Designing a nanobody against a TetR family regulator

The target is a TetR family transcriptional regulator from Micromonosporaceae: MTKLGDLIRALADADWDHVDALVDELDRANWEDGLQVVGAAFAVAVNRRFGPGTTPADVARYVSSARANYHDGSALPALEMEGLIRAAIGEPELADNIPPAVALGVEVFILGQLLQDAHLMPEQLDEFIAEAERTAAEYR

The starting binder is a nanobody (VHH): QLQLVESGGGLVQAGGSMRLSCAASRNVFLYRMGWHRQAPGKQRELVAKITIFQTNYADSVKGRFTISRDNTKNTVYLQMNSLKVEDTAVYYCAAKTFLDSDYYWGQGTQVTVSS

Co-folded model of the target and the binder:
Amino acid sequence: MTKLGDLIRALADADWDHVDALVDELDRANWEDGLQVVGAAFAVAVNRRFGPGTTPADVARYVSSARANYHDGSALPALEMEGLIRAAIGEPELADNIPPAVALGVEVFILGQLLQDAHLMPEQLDEFIAEAERTAAEYR
Amino acid sequence: QLQLVESGGGLVQAGGSMRLSCAASRNVFLYRMGWHRQAPGKQRELVAKITIFQTNYADSVKGRFTISRDNTKNTVYLQMNSLKVEDTAVYYCAAKTFLDSDYYWGQGTQVTVSS
């Protein structure tokens, strides 16, 4: 059981107090390889949600909906959210100038939304985490 | 380095209202912003926090206090209504980004609620 696996499970369960605690722990540990795992998990979840033929307008609509569900929707950086999703589905240059802390925050938020929407069974969530960790290892 | 500057404190009668503001010195995406308070002789306690996922309030202030933020101004607010004498404390703004082991604190602003 990894810290990043625990974070992904807490995000899927909307266990925000646990997410808070895990973020504090990961920040103290300087995230180590966790940034790659979060980025990989984000990319896997995005590619499962957005199929071939997804347009920029489709992504913009998803981001608008995700921000509307957030209690302070103007707090979320819409352009960076769109850019990271589009980067994961085929336009990687759109992520080039997003600061790492912003990218991490957006990835964590969107990953949580996508996992909650997917309603994965426990075994499926375990497989998702394993895929994210394998994908992250490929980018080292 | 991130600096936080509180404003809005002072003297208010019980039952009154007051709004605290906290401006961040840079335009950064903050994972968590919040308000803590410390009454004389007591430990600093969380009053309210806002993260990218949720808001939380201490039980003693629920229904009376509201945290909000304006990201275009890098500012977090604490609206305090129905103030009680026991709300008297120094109120501190706090903030945290991702990838940062440090929690940033303001210098504090005094709130005094008189009967």

The site is mostly helical. On the target, Asp17, Asp20, Asp24 and Asp27 form an acidic strip beside a hydrophobic surface that includes Trp16, Val23, Trp31, Leu35 and the helix from Pro100 to Phe109. The target's stretch from Tyr70 to Pro77 completes the site. Residues are numbered sequentially along each chain, without an antibody numbering scheme. All structures and outcomes here are computed predictions, and none comes from an experiment.

What does L99E do in the binder's CDR3? It is predicted to be severely damaging. Leu99 lies against the target's Trp31, Leu35, Pro100, Ala101 and Leu104, with a backbone hydrogen bond to Asp27. The glutamate mutant cannot be placed reliably, probably because burying a charge among these nonpolar groups is costly. The starting design remains the current lead.

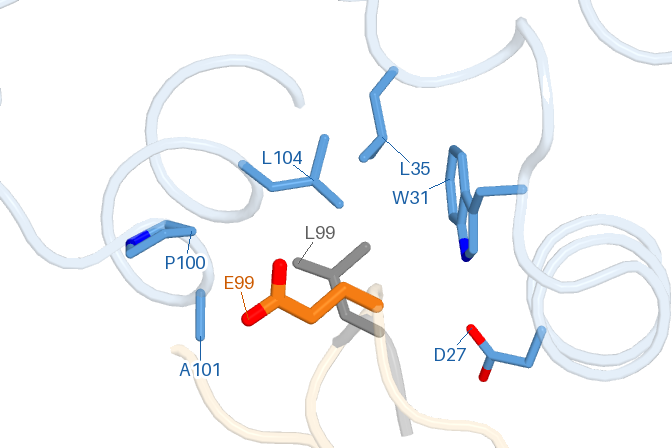
L99E is shown with the old side chain in gray, the new one in orange, and target residues including Trp31, Leu35 and Leu104 in blue. These views use one predicted model apiece and draw its polar contacts as dashes; a bond that most other predictions lack is treated as absent in the text.

How does I52M fare in CDR2? It ranks about level with the current lead and is not kept. Methionine retains the backbone hydrogen bond to the target's Tyr70 and reaches its Gly105 and Phe109. Meanwhile binder Tyr31 loses target Asp20 and Val23, so gains and losses may cancel.

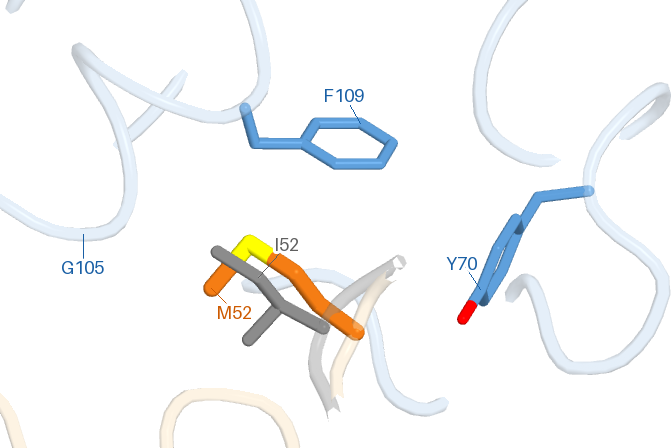
I52M appears with the target's Tyr70, Gly105 and Phe109.

What happens with F29I and L30F together in CDR1? The mutant ranks higher and becomes the current lead. Phe29 rests on the target's Pro77, Val102 and Gly105, whereas Ile29 meets Ala75. Leu30 has no lasting contact, but Phe30 covers the target's Leu76, Pro77, Gly105 and Val106. Shifting the ring along the loop may seat it better over glycine, which leaves room for a flat side chain, although neither edit is tested alone.

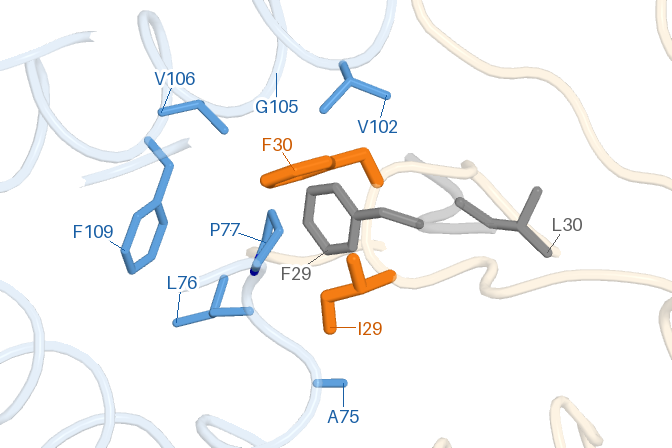
F29I and L30F are drawn with target Ala75, Leu76, Pro77 and Gly105, with the old binder laid onto the new pose.

Do T97A and F98L in CDR3 help or hurt? The pair is expected to help, and both edits enter the current lead. Thr97 grazes the target's Asp27 and Ala101, and Ala97 grazes only Asp27. Phe98 contacts the target's Val23, Trp31, Leu104, Gly105 and Val108, of which Leu98 keeps just Leu104. Binder Thr51 gains a hydrogen bond to target Asp20, and binder Lys49 moves its salt bridge from Asp20 to Asp24. The reduced packing does not explain the gain, though smaller side chains might let the nanobody settle differently.

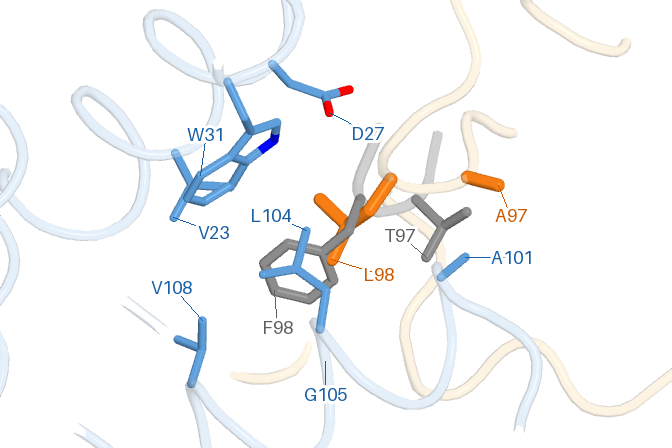
T97A and F98L are shown with target Val23, Asp27, Trp31 and Leu104.

Where does F30T rank? It ranks far lower than the current lead. Phe30 spreads over the target's Leu76, Pro77, Val102, Gly105 and Val106, while threonine only brushes Ala101 and Val102. A short, polar side chain apparently cannot span the hydrophobic patch between loop and helix.

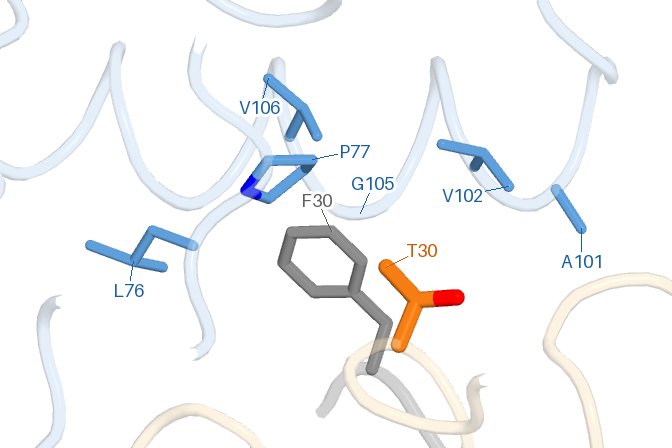
F30T is seen with target Leu76, Pro77, Val102 and Val106.

What is the effect of A97Y? It is expected to hurt badly. Alanine hardly meets the target's Asp27, while tyrosine leans on its Ala101. Elsewhere, binder Phe30 loses target Leu76, and binder Arg32 loses its salt bridge and hydrogen bond to target Asp20. The added bulk may push other parts of the interface out of place.

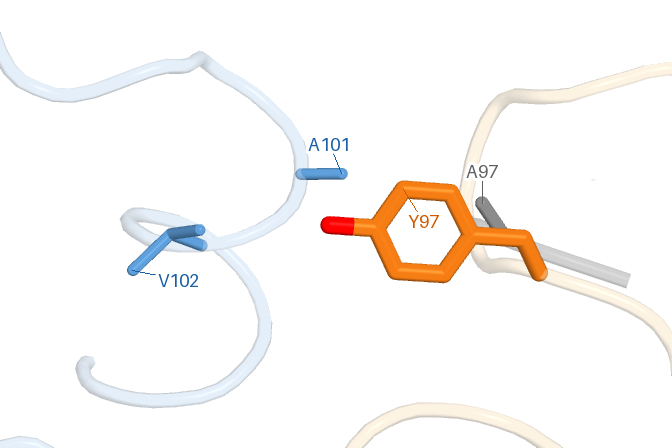
A97Y is drawn with the target's Ala101 and Val102.

How does L99F compare with the current lead? It is inferior by the score. Phenylalanine keeps the backbone bond to the target's Asp27 and the contacts with Trp31 and Leu104, but trades Leu35 and Pro100 for Val23 and Leu26. Binder Arg32 and Thr51 also lose their bonds to target Asp20. Both side chains are hydrophobic, so leucine's branched shape seems to matter.

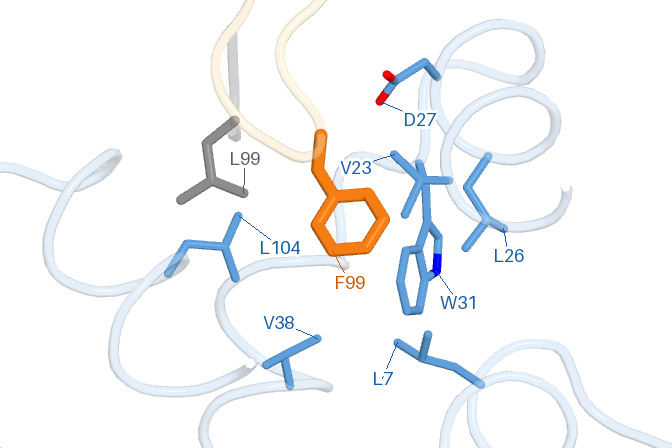
L99F appears with target Val23, Leu26, Trp31 and Leu104, with the old binder superimposed on the new pose.

What follows from combining L98I with L99Y? This mutant ranks much lower. Ile98 adds the target's Val23 and Trp31 to the contact with Leu104. Tyr99 keeps target Leu35 and Leu104 but gives up Trp31, Pro100 and the backbone bond to Asp27. A poor fit for a ring at position 99 would agree with L99F, though the isoleucine may share the blame.

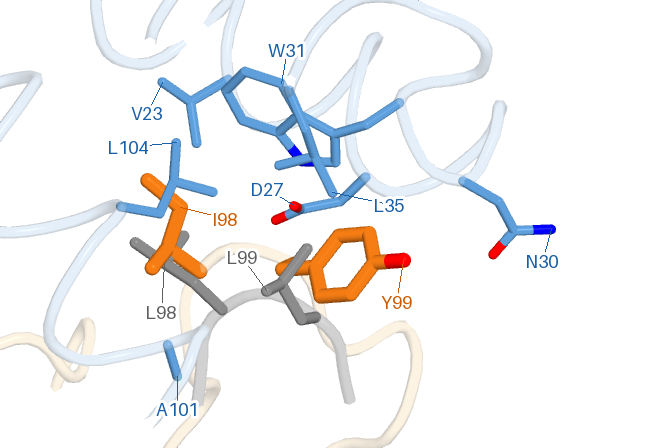
L98I and L99Y are shown with target Val23, Trp31, Leu35 and Leu104.

What does K49G do in CDR2? It is predicted to be tolerated, with no real gain, so lysine stays. Lys49 forms a salt bridge with the target's Asp24, and glycine makes no stable contact. That bridge appears dispensable, perhaps because binder Arg32 also pairs with Asp24.

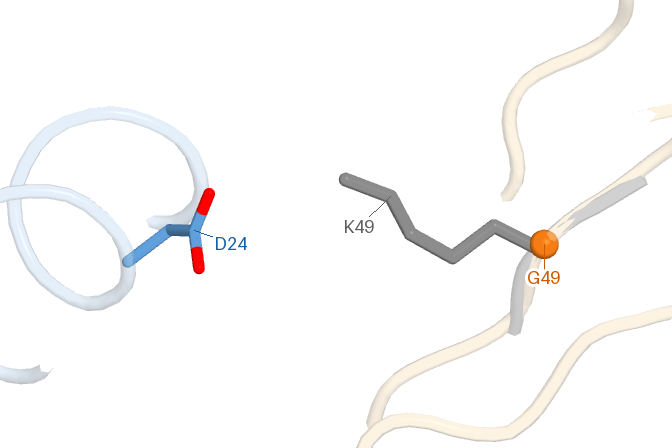
K49G is pictured with the target's Asp24.

How does F53Y fare in the same loop? The ranking is essentially unchanged, and phenylalanine is retained. Phe53 nestles among the target's Leu11, Trp16, Val19 and Val108, while tyrosine holds only Trp16 and Val19. An aromatic ring against those residues may be enough. Binder Arg32 loses its bonds to target Asp20 here too, so that loss does not always signal a poorer design.

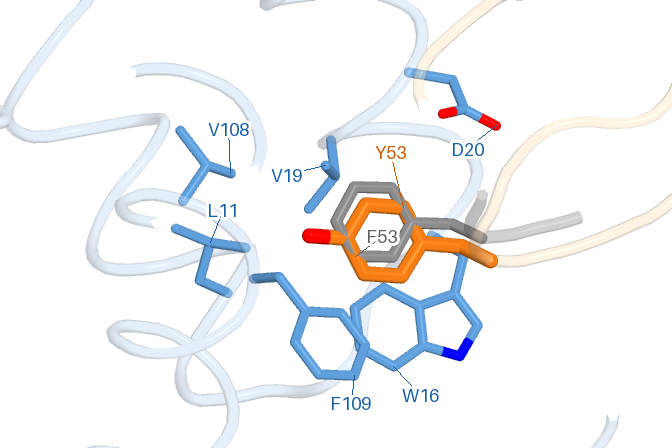
F53Y appears with target Leu11, Trp16, Val19 and Val108.

What happens when F30Y is paired with Q54H in CDR2? The pair is predicted to be strongly damaging. Tyr30 stays on the target's Pro77, Gly105 and Val106 but leaves Leu76 and Val102. His54, like glutamine, touches target Trp16 and hydrogen bonds to Asp17, but lacks the bonds to Asp20 and the Trp16 backbone. The cause could be a hydroxyl on a nonpolar patch, a rigid ring at position 54, or both.

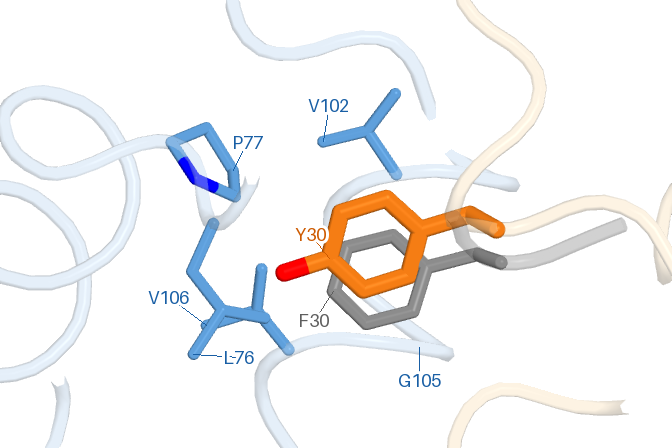
F30Y is drawn with target Leu76, Pro77, Val102, Gly105 and Val106.

Does K96R in CDR3 change the ranking? Yes, the mutant ranks lower. Lysine and arginine each form a salt bridge with the target's Asp27, so the local contact does not explain the drop. The broader arginine tip may shift the pose, since binder Arg32 loses its bonds to target Asp20 and binder Gln54 its bond to the backbone of target Trp16.

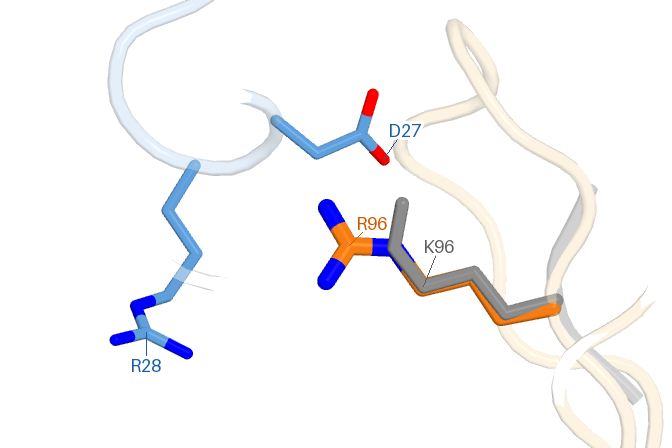
K96R is shown with the target's Asp27 and Arg28.

What comes of F30L together with L98F? The combination is predicted to be tolerated, ranking about the same, and is not carried forward. Leu30 keeps the target's Val102 and Gly105 but releases Leu76, Pro77 and Val106. Phe98 extends from target Leu104 to Val23, Gly105 and Val108, and binder Ile29 picks up target Tyr70 and Leu76. This new packing may make up for what position 30 loses.

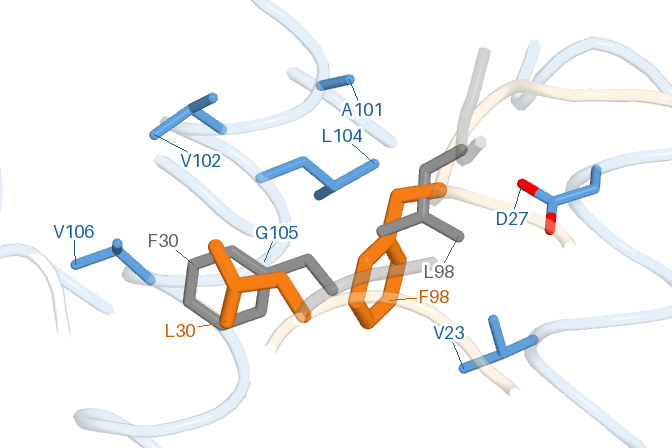
F30L and L98F are seen with target Val23, Val102, Leu104 and Gly105.

And how does L98F fare with Q54R? This mutant is far inferior by the score. Phe98 adds the target's Val23, Ala101 and Gly105. Arg54 stays on target Trp16 and forms a salt bridge with Asp17, but loses glutamine's hydrogen bonds to Asp20 and the Trp16 backbone. Arginine may be too long for this spot despite its complementary charge, although the effects of the edits cannot be separated.

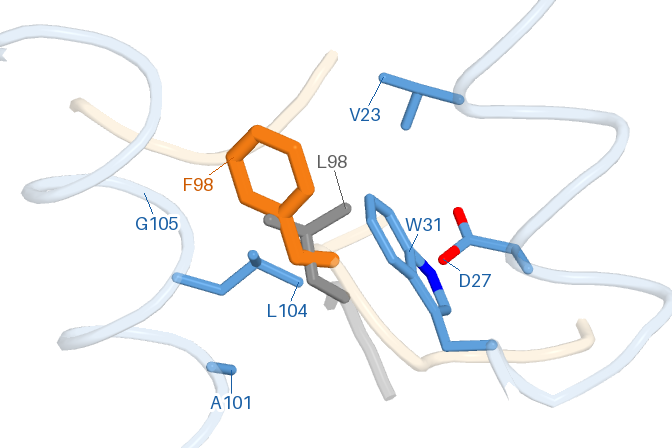
L98F appears with target Val23, Ala101, Leu104 and Gly105.

What do F30L and R32F do together in CDR1? They are expected to hurt greatly. Leu30 again covers only the target's Val102 and Gly105. Arg32 forms salt bridges with target Asp20 and Asp24 and touches Val23, whereas Phe32 keeps Val23 alone. Binder Lys49 also loses its bridge to Asp24. Depriving these aspartates of positive partners is a plausible cost, along with the thinner packing at position 30.

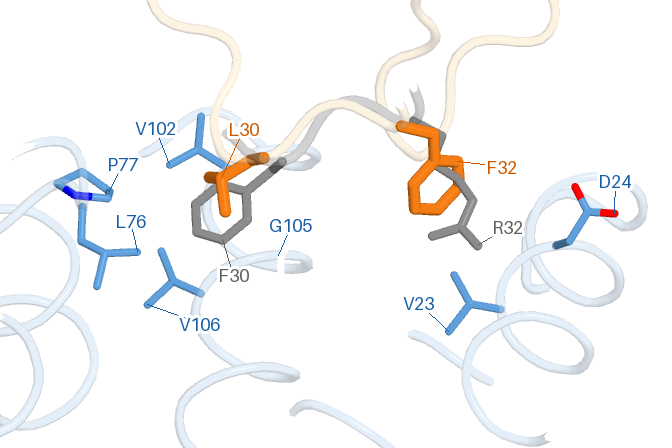
F30L and R32F are drawn with target Val23, Asp24, Val102 and Gly105.

How do I52G and F53K fare as a pair? They are predicted to be highly damaging. In the current lead, Ile52 lies against the target's Tyr70 and Phe109, and Phe53 against its Leu11, Trp16, Val19 and Val108. The mutant yields no dependable model of the complex. Glycine removes a side chain and loosens the loop, while lysine brings charge to a hydrophobic patch, and either could be responsible.

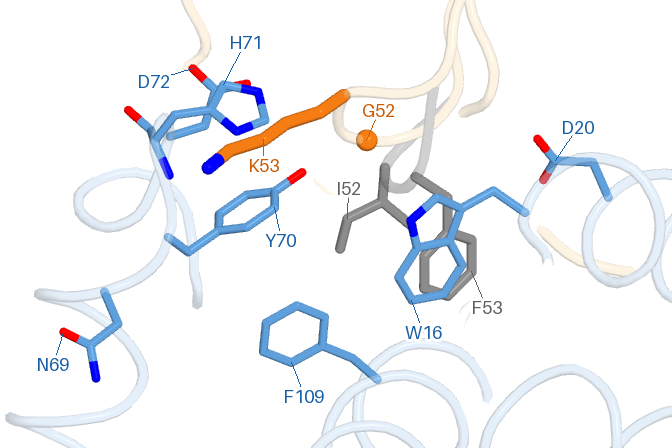
I52G and F53K are shown with target Trp16, Tyr70 and Phe109, with the mutant laid onto the earlier design's pose.

What is the effect of L98R? It ranks lower than the current lead. Arginine leaves leucine's partner, target Leu104, to touch Val23 and Ala101 and form salt bridges with Asp24 and Asp27. However, binder Arg32 loses its bonds to target Asp20, and binder Lys49 its bridge to Asp24. The extra charge may disturb the pairings already present along the acidic strip.

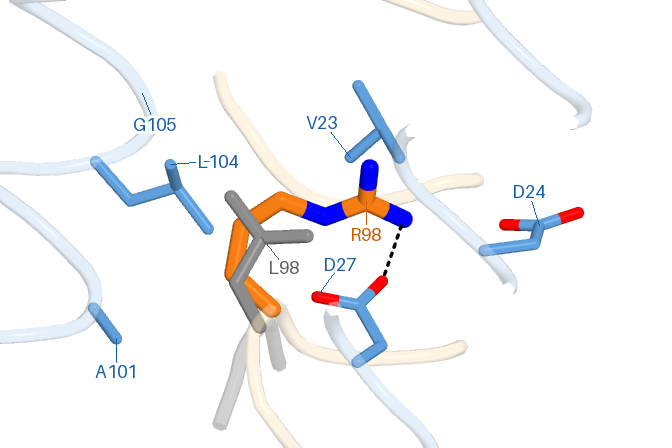
L98R is pictured with target Val23, Asp24, Asp27 and Leu104.

Where does Q54N rank? It is superior by the score and becomes the current lead. Asparagine, shorter by a methylene group, keeps the contact with the target's Trp16 and the hydrogen bond to Asp17, while dropping the bonds to Asp20 and the Trp16 backbone. In the binder's framework, Arg69 exchanges a salt bridge with target Asp72 for a hydrogen bond to target Tyr70. Binder Asn71 gains a backbone bond to Asp72, though binder Asp70 comes near that like charge. A compact amide may fit with less strain, but these mixed changes offer no clear explanation.

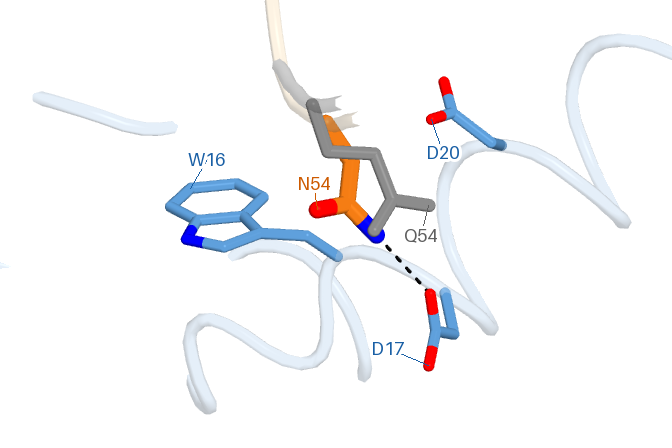
Q54N appears with the target's Trp16, Asp17 and Asp20.

The best design overall carries F29I, L30F, Q54N, T97A and F98L. It ranks far higher than the start, and its interface is predicted with confidence.

Its sequence is: QLQLVESGGGLVQAGGSMRLSCAASRNVIFYRMGWHRQAPGKQRELVAKITIFNTNYADSVKGRFTISRDNTKNTVYLQMNSLKVEDTAVYYCAAKALLDSDYYWGQGTQVTVSS

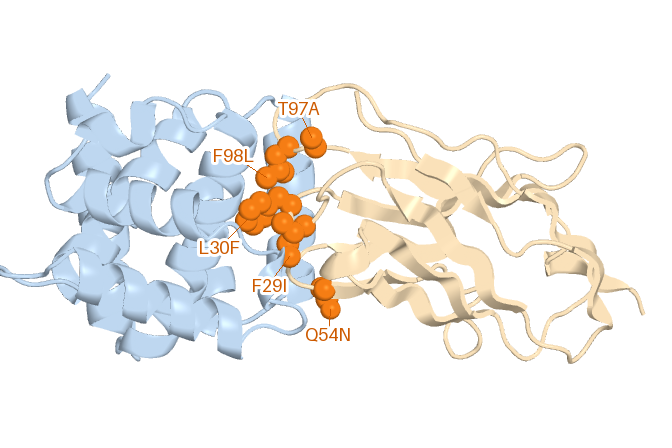
The whole final complex is shown with the target in pale blue, the binder in pale orange, and the side chains that differ from the start as orange spheres.

For this target, the predictions favor a binder with hydrophobic anchors in each CDR. Binder Phe30 covers target Leu76, Pro77, Gly105 and Val106. Binder Ile52 meets target Tyr70 and Phe109, next to an aromatic ring at position 53 on target Trp16 and Val19. Binder Leu99 fits among target Trp31, Leu35 and Leu104. Along the acidic strip, the models favor binder Arg32 facing target Asp20 and Asp24, binder Lys96 facing target Asp27, and the short amide of binder Asn54 facing target Asp17. They also prefer alanine and leucine together at binder positions 97 and 98.

On the binder, the predictions argue against a negative charge or a ring at position 99, a small polar side chain at 30, a bulky ring at 97 and arginine at 96 or 98. They also disfavor removing the hydrophobic side chains at 52 and 53 together. An added salt bridge or wider packing is no guarantee of better predicted binding, and side chains that fit the available space tend to be favored.